# Fitting a helical minibinder to a TauD/TfdA-like protein

A protein surface that mixes nonpolar and charged side chains poses a problem of balance. A binder gains by shielding the nonpolar groups from water, but pays for any charge it buries without a partner. The site studied here, on a TauD/TfdA-like domain-containing protein from Actinomycetes, was such a surface: an alanine-rich helix bordered by loops bearing both charged and hydrophobic residues.

Target sequence: MLTAPADAGLVPERLDMECADAVSRCLARDGAVVLTGQTPSPRALTVAAAFALGEQLRQLFPQRQRSSSEGSPVHLHADSFDIVVDLAGVPTRRRHPDEDYALVQLTRPPLSGGESFVADAYRFVDTLRTADPELWDFLTRTDVDFYGAWGGLRGLPSTPRAGRHVEYTRSGRRIVRRSDGAVPLHRDPDEEHIKVMLARFEERVGALESTLPRFPLEEGDILILDNYRCWHGRDAHTGERTTRILTLLSADAR

Starting binder, 66 residues: MLKSTFEIAQILLEKAQERRKRGLPPDVEELRAYAKKHSKYRNDPKMVEHEVKVAMIAFRDLKAME

Predicted structure:
């Protein structure tokens, strides 16, 4: 068993929607918040985004619904989406934008299980600077293909998405990327070292996930996440579980 | 019964969306009047304006064809 991960676990604060300032402060402080007291609806999700971001909101993406009946867990990830455009009558996938916030509304709770977990990836990566400097150097300096094994699948483009795990926006906001399908770029002379680092990163993320506190969502709850800062997932469950997902770009997005 | 800020903002958005279905822009004075009558914060002008603003931001960013 690897050493215990950093204290990067987060149980997001549960707030009702009485004060936008409280929600905004909580997002800035923690990177995540749960908004309570709502009946599931697409409108509630849209209003939640406008409420949390106010004048910083720049673009909403189409909401999607996800149902799971098989009950497999969803491991730590950040949300990502493709953009499908019509080019001469052909639906064509494009490289999706770096959405900086995600909202997840639980619309149908499972029969049992399916609890959420959230990691503060800023804290996780900051701990690696001393605990695993080689991995930290890799995450901050080495380009990889973030589509990798998923290229052309799950709505992702087939072309590579080169980048670093740790990147910054123009304003200096940190992005900590997460993809379980990341691979070395084609013909990278450091391919074998990169594979070792990717495997080590996966091992440490797995160890982190196993230690994260779990928390339930109630029907209608909206989990809001800073998608550059927080990774999230959920445990296995029984019975059908359904969520509605909205991602967006704020003024402070890349 | 008086309504929370979030409930008000949802109702205001709904009203704006219904007007859009009729080819009309939102009626901001109608939205403000509704908040002044039904909001938990109806006696706080800053909160009434905030509720209207949230709904208008949400409305602005919705696709016209939803």
């Amino acid at each position: 068993m690897l050493t215990a991960p950093a204290d990067a676990g987060l149980v997001p604060e549960r707030l009702d929607m009485e004060c936008a300032d409280a929600v905004s402060r909580c997002l800035a402080r923690d990177g995540a918040v749960v908004l309570t007291g709502q009946t599931p609806s697409p409108r509630a999700l849209t209003v939640a985004a406008a409420f949390a971001l106010g004048e910083q909101l720049r673009q909403l993406f189409p909401q999607r619904q996800r149902s799971s009946s098989e009950g497999s867990p969803v491991h730590l990830h950040a949300d990502s989406f493709d953009i499908v455009v019509d080019l001469a009558g052909v639906p064509t996938r494009r490289r999706h934008p770096d959405e900086d916030y995600a909202l997840v509304q639980l619309t149908r709770p499972p029969l049992s299980g399916g609890e959420s977990f959230v990691a503060d990836a800023y804290r996780f990566v900051d701990t690696l600077r001393t605990a695993d400097p080689e991995l930290w150097d890799f995450l901050t300096r080495t380009d990889v293909d973030f589509y990798g094994a998923w290229g052309g699948l799950r709505g992702l483009p087939s072309t590579p998405r080169a980048g670093r795990h740790v990147e910054y926006t123009r304003s200096g906001r940190r992005i900590v990327r997460r993809s379980d399908g990341a691979v070395p770029l084609h013909r990278d002379p450091d391919e074998e070292h990169i594979k070792v680092m990717l495997a080590r990163f996966e091992e440490r993320v797995g160890a982190l996930e196993s230690t994260l506190p779990r928390f339930p969502l109630e029907e209608g709850d909206i989990l809001i996440l800073d998608n550059y800062r927080c990774w999230h997932g959920r445990d296995a469950h029984t019975g059908e579980r359904t969520t509605r997902i909205l991602t967006l770009l704020s003024a402070d997005a890349r | 019964m008086l309504k929370s800020t979030f409930e008000i903002a949802q109702i205001l958005l709904e009203k704006a969306q219904e007007r859009r279905k009729r080819g009309l822009p939102p009626d901001v004075e109608e939205l403000r009047a509704y908040a002044k009558k039904h909001s938990k914060y109806r006696n706080d002008p800053k909160m009434v304006e905030h509720e209207v603003k949230v709904a208008m931001i949400a409305f602005r960013d919705l696709k016209a064809m939803e």

Nothing was measured; all structures and outcomes came from a predictive model. The binder approached the site with its first and third helices and a loop. In each trial, a script applied a set of swaps to the best design so far.

## Trial 1. T5D/A9K

Two charges entered helix 1, where T5 had rested on target F51 and A9 had grazed target V47. It would seem that the pair left predicted affinity far lower, and it was discarded. The model could no longer place the binder reliably, plausibly because charged groups were costly to bury against these nonpolar residues.

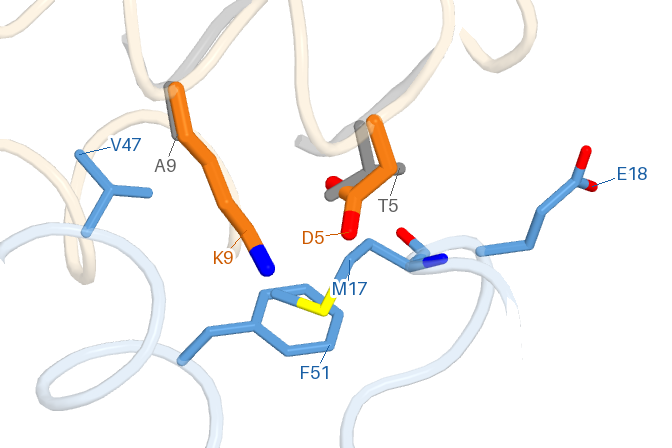
T5D/A9K overlaid on the earlier pose, with old side chains in gray, new ones in orange, and target M17, E18, V47 and F51 in blue. These views use one predicted model apiece and draw its polar contacts as dashes; the description keeps to bonds found in a majority of the models.

## Trial 2. Q17M/D61N/L62M

In helix 1, Q17 had hydrogen-bonded to target R43. In helix 3, D61 had lain against target L60, while L62 had no steady partner. From what the model said, these swaps likely enhanced binding greatly, and all three were carried forward.

Binder M17 only brushed target R43, but N61 reached target L57 as well as L60, and M62 met target T46. Binder Q10 gained a hydrogen bond to target S41, and binder E14 and R60 formed salt bridges with target R43 and E55, respectively. Removing a charge beside two leucines may have helped.

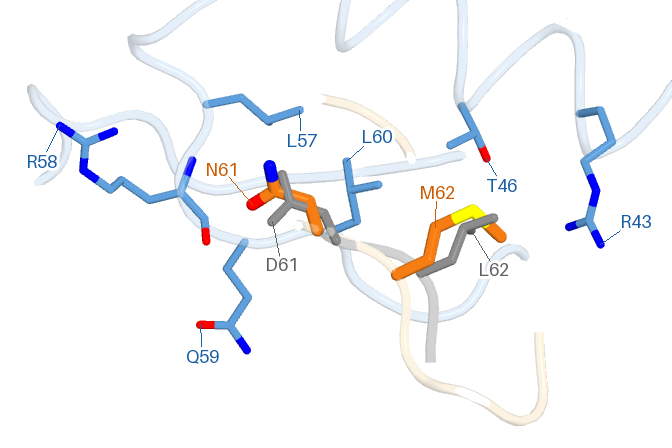
D61N and L62M with target R43, T46, L57 and L60.

## Trial 3. H50L/R60K

Both swaps fell in helix 3, where H50 had leaned on target F51 and R60 had paired with target E55. On this prediction, binding would be about the same, so neither was kept. Binder L50 scarcely reached the ring and K60 found no lasting partner, suggesting that both original contacts were dispensable.

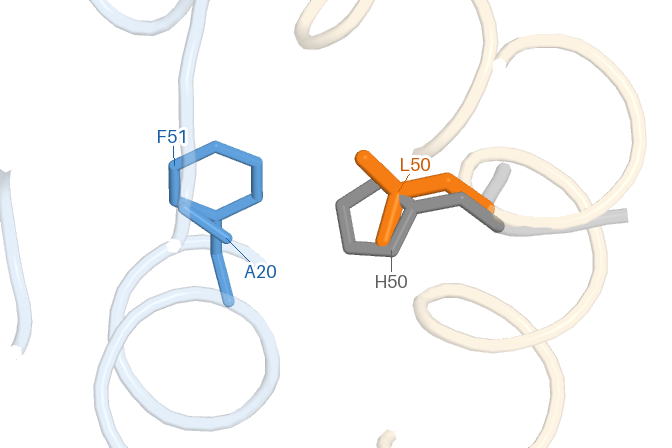
H50L with target A20 and F51.

## Trial 4. M17Q/M62L

Two starting residues returned, replacing binder M17, which had skimmed target R43, and M62, which had covered target T46. The reversal appeared to leave predicted affinity higher, and this became the best design so far.

Binder Q17 regained its hydrogen bond to target R43, E14 lost its salt bridge, and L62 still covered target T46. The design now differed from the start only by D61N, which therefore accounted for the large overall gain. A neutral amide probably suited the target's leucines better than a carboxylate, which holds water tightly.

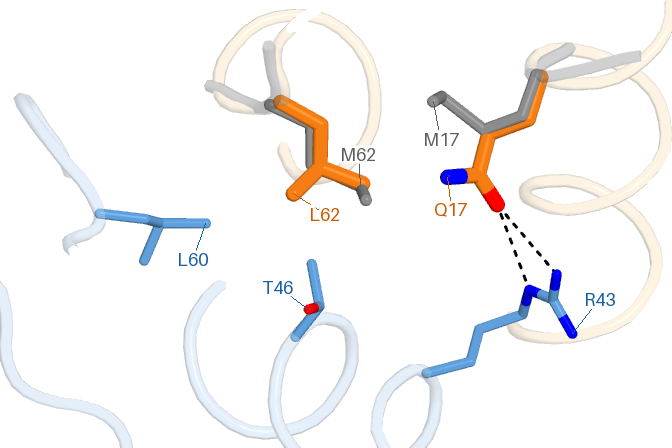
M17Q/M62L with target R43, T46 and L60.

## Trial 5. F6Y/Q17A

Binder F6, in helix 1, had nestled among target M17, Q38, A44, V47, A48 and I222, while Q17 had bonded to target R43. According to the model, the swaps likely diminished binding, and they were dropped.

Binder Y6 hydrogen-bonded to target Q38 but lost A48 and I222, and A17 could not retain the glutamine's bond. Either loss may have outweighed the salt bridges gained by binder E14 and K40.

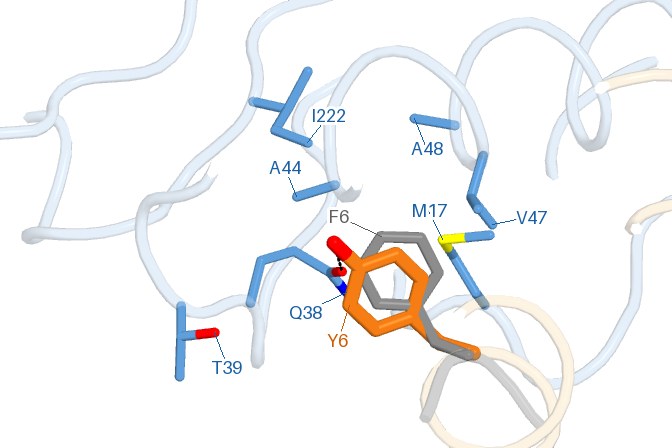
F6Y among target M17, Q38, A44, V47, A48 and I222.

## Trial 6. V54L/L62G

In helix 3, V54 had sat on target A50 and F51, and L62 on target T46. As predicted here, the pair would make binding far weaker; it was set aside. Binder L54 additionally reached target V47, whereas G62 merely grazed target L60. Glycine may have cost both packing and helix stability, or the longer leucine may have crowded the interface.

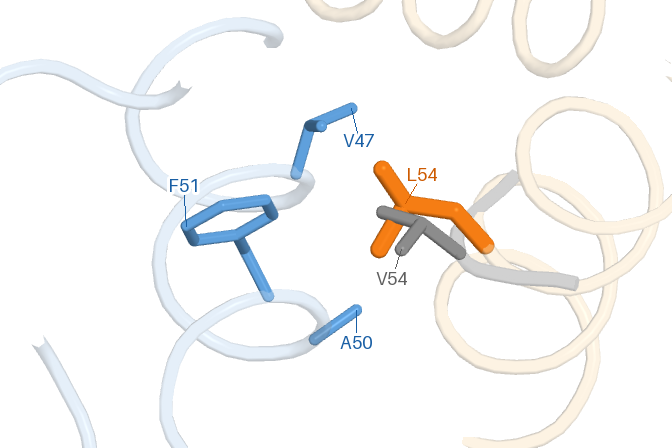
V54L with target V47, A50 and F51.

## Trial 7. K53N/R60W

Binder K53 and R60, both in helix 3, had each formed a salt bridge with target E55. Replacing them seemed to leave computed affinity lower, and the variant was rejected. Both bridges vanished, as did the contact of binder A58 with target T46. Since losing the R60 bridge had been tolerated in trial 3, K53 was the likelier loss, although tryptophan's bulk may have contributed.

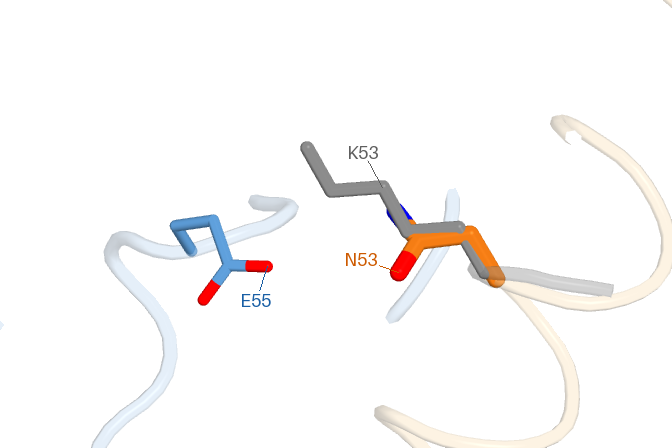
K53N with target E55.

## Trial 8. F6W/L13A/Q17R

Along helix 1, F6 had occupied its pocket, L13 had spanned target R43, T46 and V47, and Q17 had bonded to target R43. The model indicated that these swaps likely diminished binding sharply, and none was retained.

Binder W6 lost target V47 and I222, A13 made no steady contact, and R17 brought positive charge close to target R43. Poor fit, lost packing and repulsion were all plausible causes.

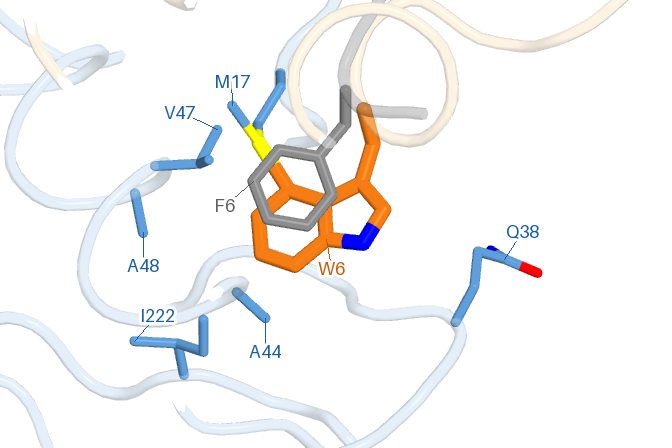
F6W among target M17, Q38, A44, V47, A48 and I222.

## Trial 9. Q10R/V54E/N61A

Binder Q10, in helix 1, had hydrogen-bonded to target S41 while lying across R43, A44 and V47. Binder V54 had covered target A50 and F51, and N61 target L57 and L60. On this prediction, binding would be much weaker, and the swaps were abandoned. No dependable pose emerged. Glutamate facing a nonpolar patch and arginine facing another arginine were both likely liabilities.

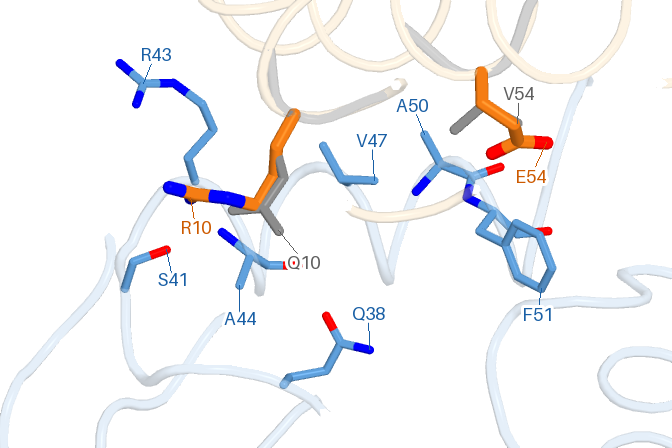
Q10R and V54E overlaid on the earlier pose, with target S41, R43, A44, V47, A50 and F51.

## Trial 10. Q10F/N61I

Hydrophobic residues replaced two binder amides: Q10, bonded to target S41, and N61, beside target L57 and L60. It would seem that modelled affinity fell steeply, so the pair was not adopted.

Binder I61 kept both leucines and added target R58, but F10 lost target S41 and V47. Binder F6, L13 and Q17 also shed contacts, suggesting that the new ring disturbed the seating of helix 1.

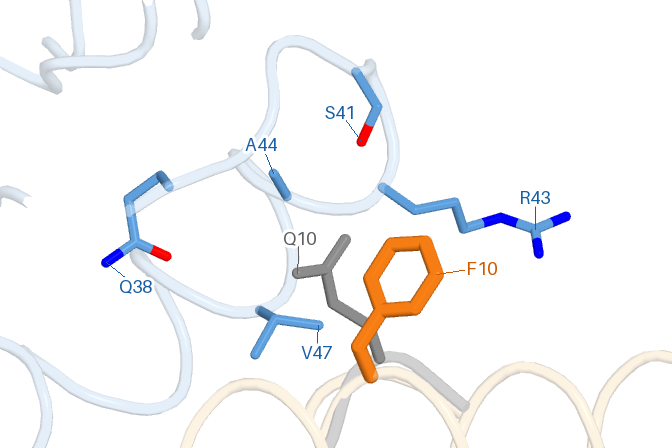
Q10F with target S41, R43, A44 and V47.

## Trial 11. T5I/Y41K

Binder T5 had lightly touched target M17, E18 and F51, while Y41, in the binder's loop, had hydrogen-bonded to target E18. From what the model said, the swaps likely had little effect on binding, and the best design so far stood. Both new side chains made only glancing contacts, so the tyrosine's bond probably contributed little.

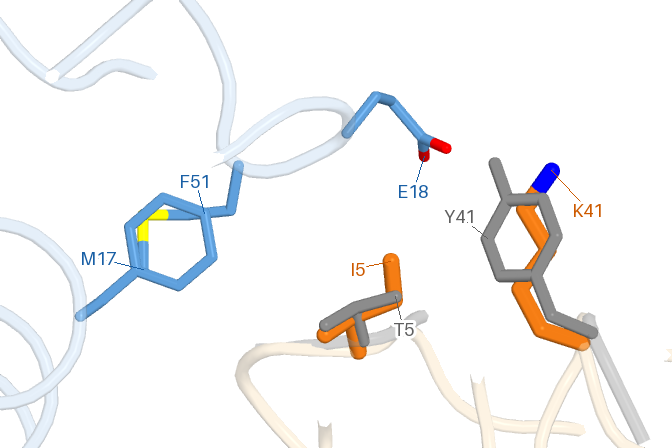
T5I/Y41K with target M17, E18 and F51.

## Trial 12. E14Y/Q17Y

Tyrosines replaced two helix 1 neighbors of target R43: E14, which had rested against it, and Q17, which had bonded to it. By this calculation, binding would be weaker, and both swaps were dropped. Binder Y14 still met the arginine, but Y17 had no stable partner. Losing a hydrogen bond and a nearby negative charge may have been responsible.

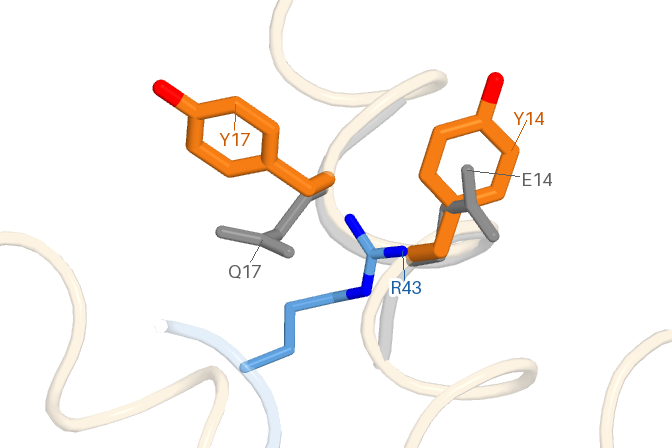
E14Y/Q17Y with target R43.

## Trial 13. L13R/Y41A

Binder L13 had lain over target R43, T46 and V47, and Y41 had bonded to target E18. The pair appeared to leave predicted affinity far lower and was discarded. The binder's placement became uncertain. Because Y41 had been replaceable in trial 11, suspicion fell on L13R, which would put a positive charge beside target R43.

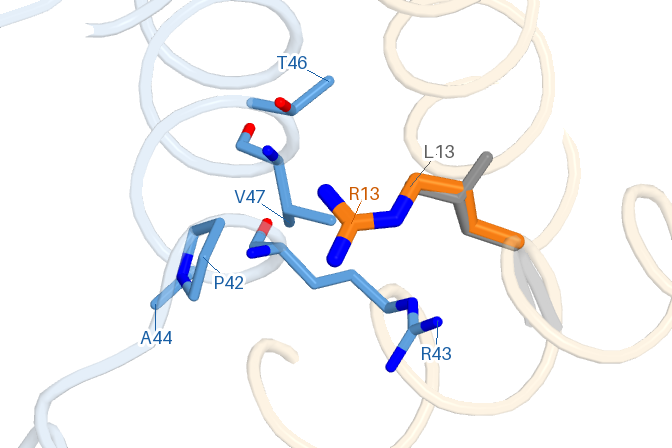
L13R overlaid on the earlier pose, with target R43, T46 and V47.

## Trial 14. M47A/N61V

In helix 3, M47 had only brushed target E18, while N61 had contacted target L57 and L60. According to the model, these swaps likely enhanced binding, and both were carried forward.

Binder A47 made no steady contact, and V61 lay against the same leucines. Binder T5 settled on target F51 and K40 paired with target E18, although L13 and A58 left target T46 and Q17 lost its hydrogen bond. Valine's nonpolar surface was a plausible source of the gain, but neither swap was tested alone.

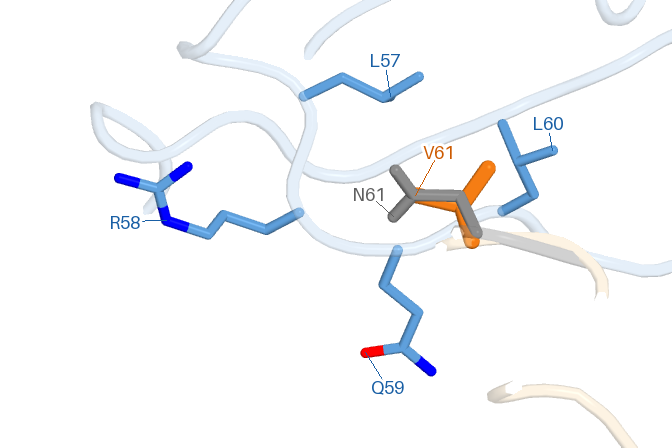
N61V with target L57, R58, Q59 and L60.

## Trial 15. Y41H/R60A

Binder Y41 had bonded to target E18, and R60 to the backbone of target L57, close to positively charged R58. On this prediction, binding would be essentially no different, so the pair was not kept. Binder H41 preserved the hydrogen bond, A60 lost contact, and K40 lost its bridge. Relief of repulsion, or a new bond from binder Q10 to the backbone of target A44, may have compensated.

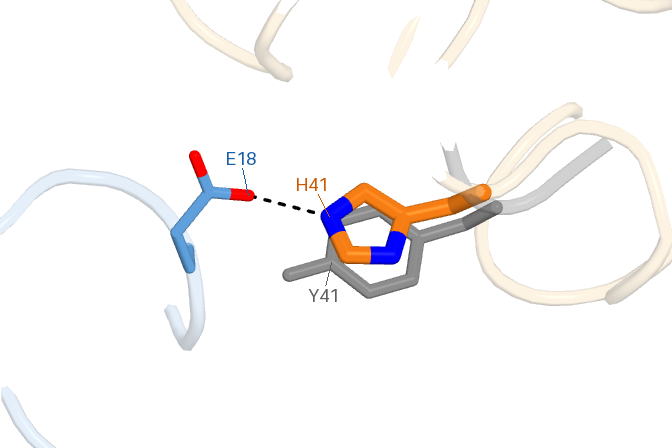
Y41H with target E18.

## Trial 16. F6Y/V54I

Binder F6 had reached target A48 within its pocket, and V54 had rested on target A50 and F51. These swaps seemed to leave expected affinity lower and were rejected.

Binder I54 kept valine's partners. Binder Y6 bonded to the backbone of target A44 but again lost A48, while binder T5 and K40 lost contacts. The echo of trial 5 suggested that the pocket accommodated a hydroxyl poorly, though F6Y was never isolated.

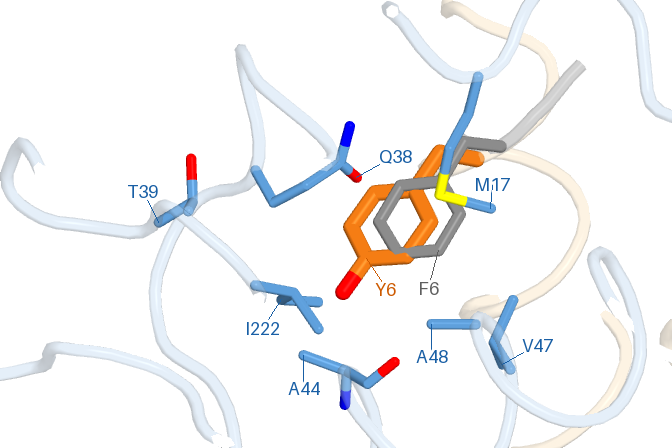
F6Y among target M17, Q38, A44, V47 and A48.

## Trial 17. L13Y/V61Y

Binder L13 had touched target R43, and V61 target L57 and L60. The model suggested that the two tyrosines likely diminished binding greatly, and neither was retained.

Binder Y13 added target V47, and Y61 spread along the target loop, bonding to the backbone of L57 and R58. These gains did not explain the result. Contacts lost by binder Q10, Y41 and L62 hinted that the rings had displaced their neighbors.

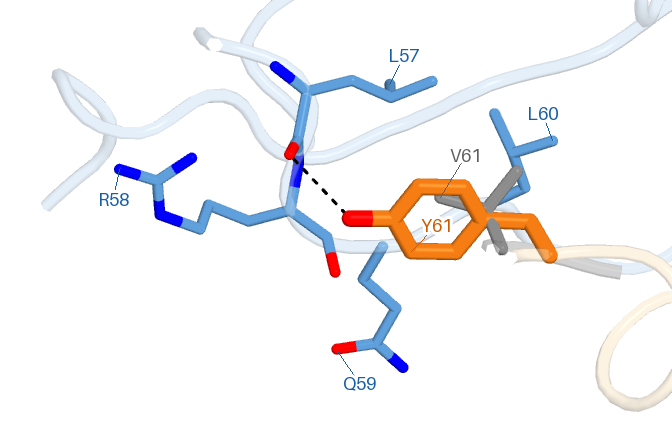
V61Y with target L57, R58, Q59 and L60.

## Trial 18. L13I/E14L/Y41I

Binder L13 and E14 had both leaned on target R43, and Y41 had bonded to target E18. As modelled, the swaps would make binding weaker, and they were set aside.

Binder L14 stayed against the arginine, but both isoleucines hardly reached the target. Binder Q10 regained its bond to target S41 while leaving A44 and V47. Looser helix 1 packing and the missing negative charge were possible causes.

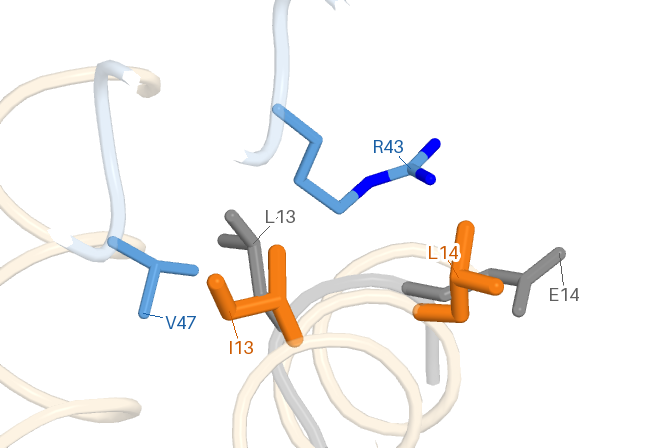
L13I and E14L with target R43 and V47.

## The resulting design and the demands of the site

The best design overall came from trial 14. It differed from the start by M47A/D61V and was predicted to bind far better, with a confidently modelled interface.

Final sequence: MLKSTFEIAQILLEKAQERRKRGLPPDVEELRAYAKKHSKYRNDPKAVEHEVKVAMIAFRVLKAME

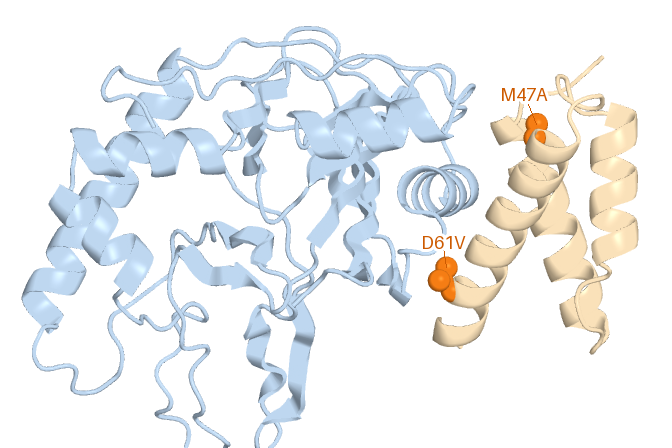
The final complex, with the target in pale blue, the binder in pale orange, and the side chains changed by M47A/D61V as orange spheres.

On helix 1, the predictions favored phenylalanine at position 6, in the pocket around target A44, V47 and A48, with glutamine at 10 and leucine at 13 along the target helix. Polar E14 and Q17 were preferred near target R43.

On helix 3, they favored valine at 54 against target A50 and F51, lysine at 53 opposite target E55, and leucine at 62 on target T46. Binder I57 also packed broadly but was never varied. The clearest preference was for a compact, uncharged residue at 61, beside target L57 and L60. Binder positions 41, 50 and 60 appeared more forgiving.

Although most swaps were tested in groups, the predictions argued against charges facing the nonpolar patches, positive residues near target R43, glycine in helix 3, and larger rings at binder positions 6, 10, 13 and 61, even when they added hydrogen bonds.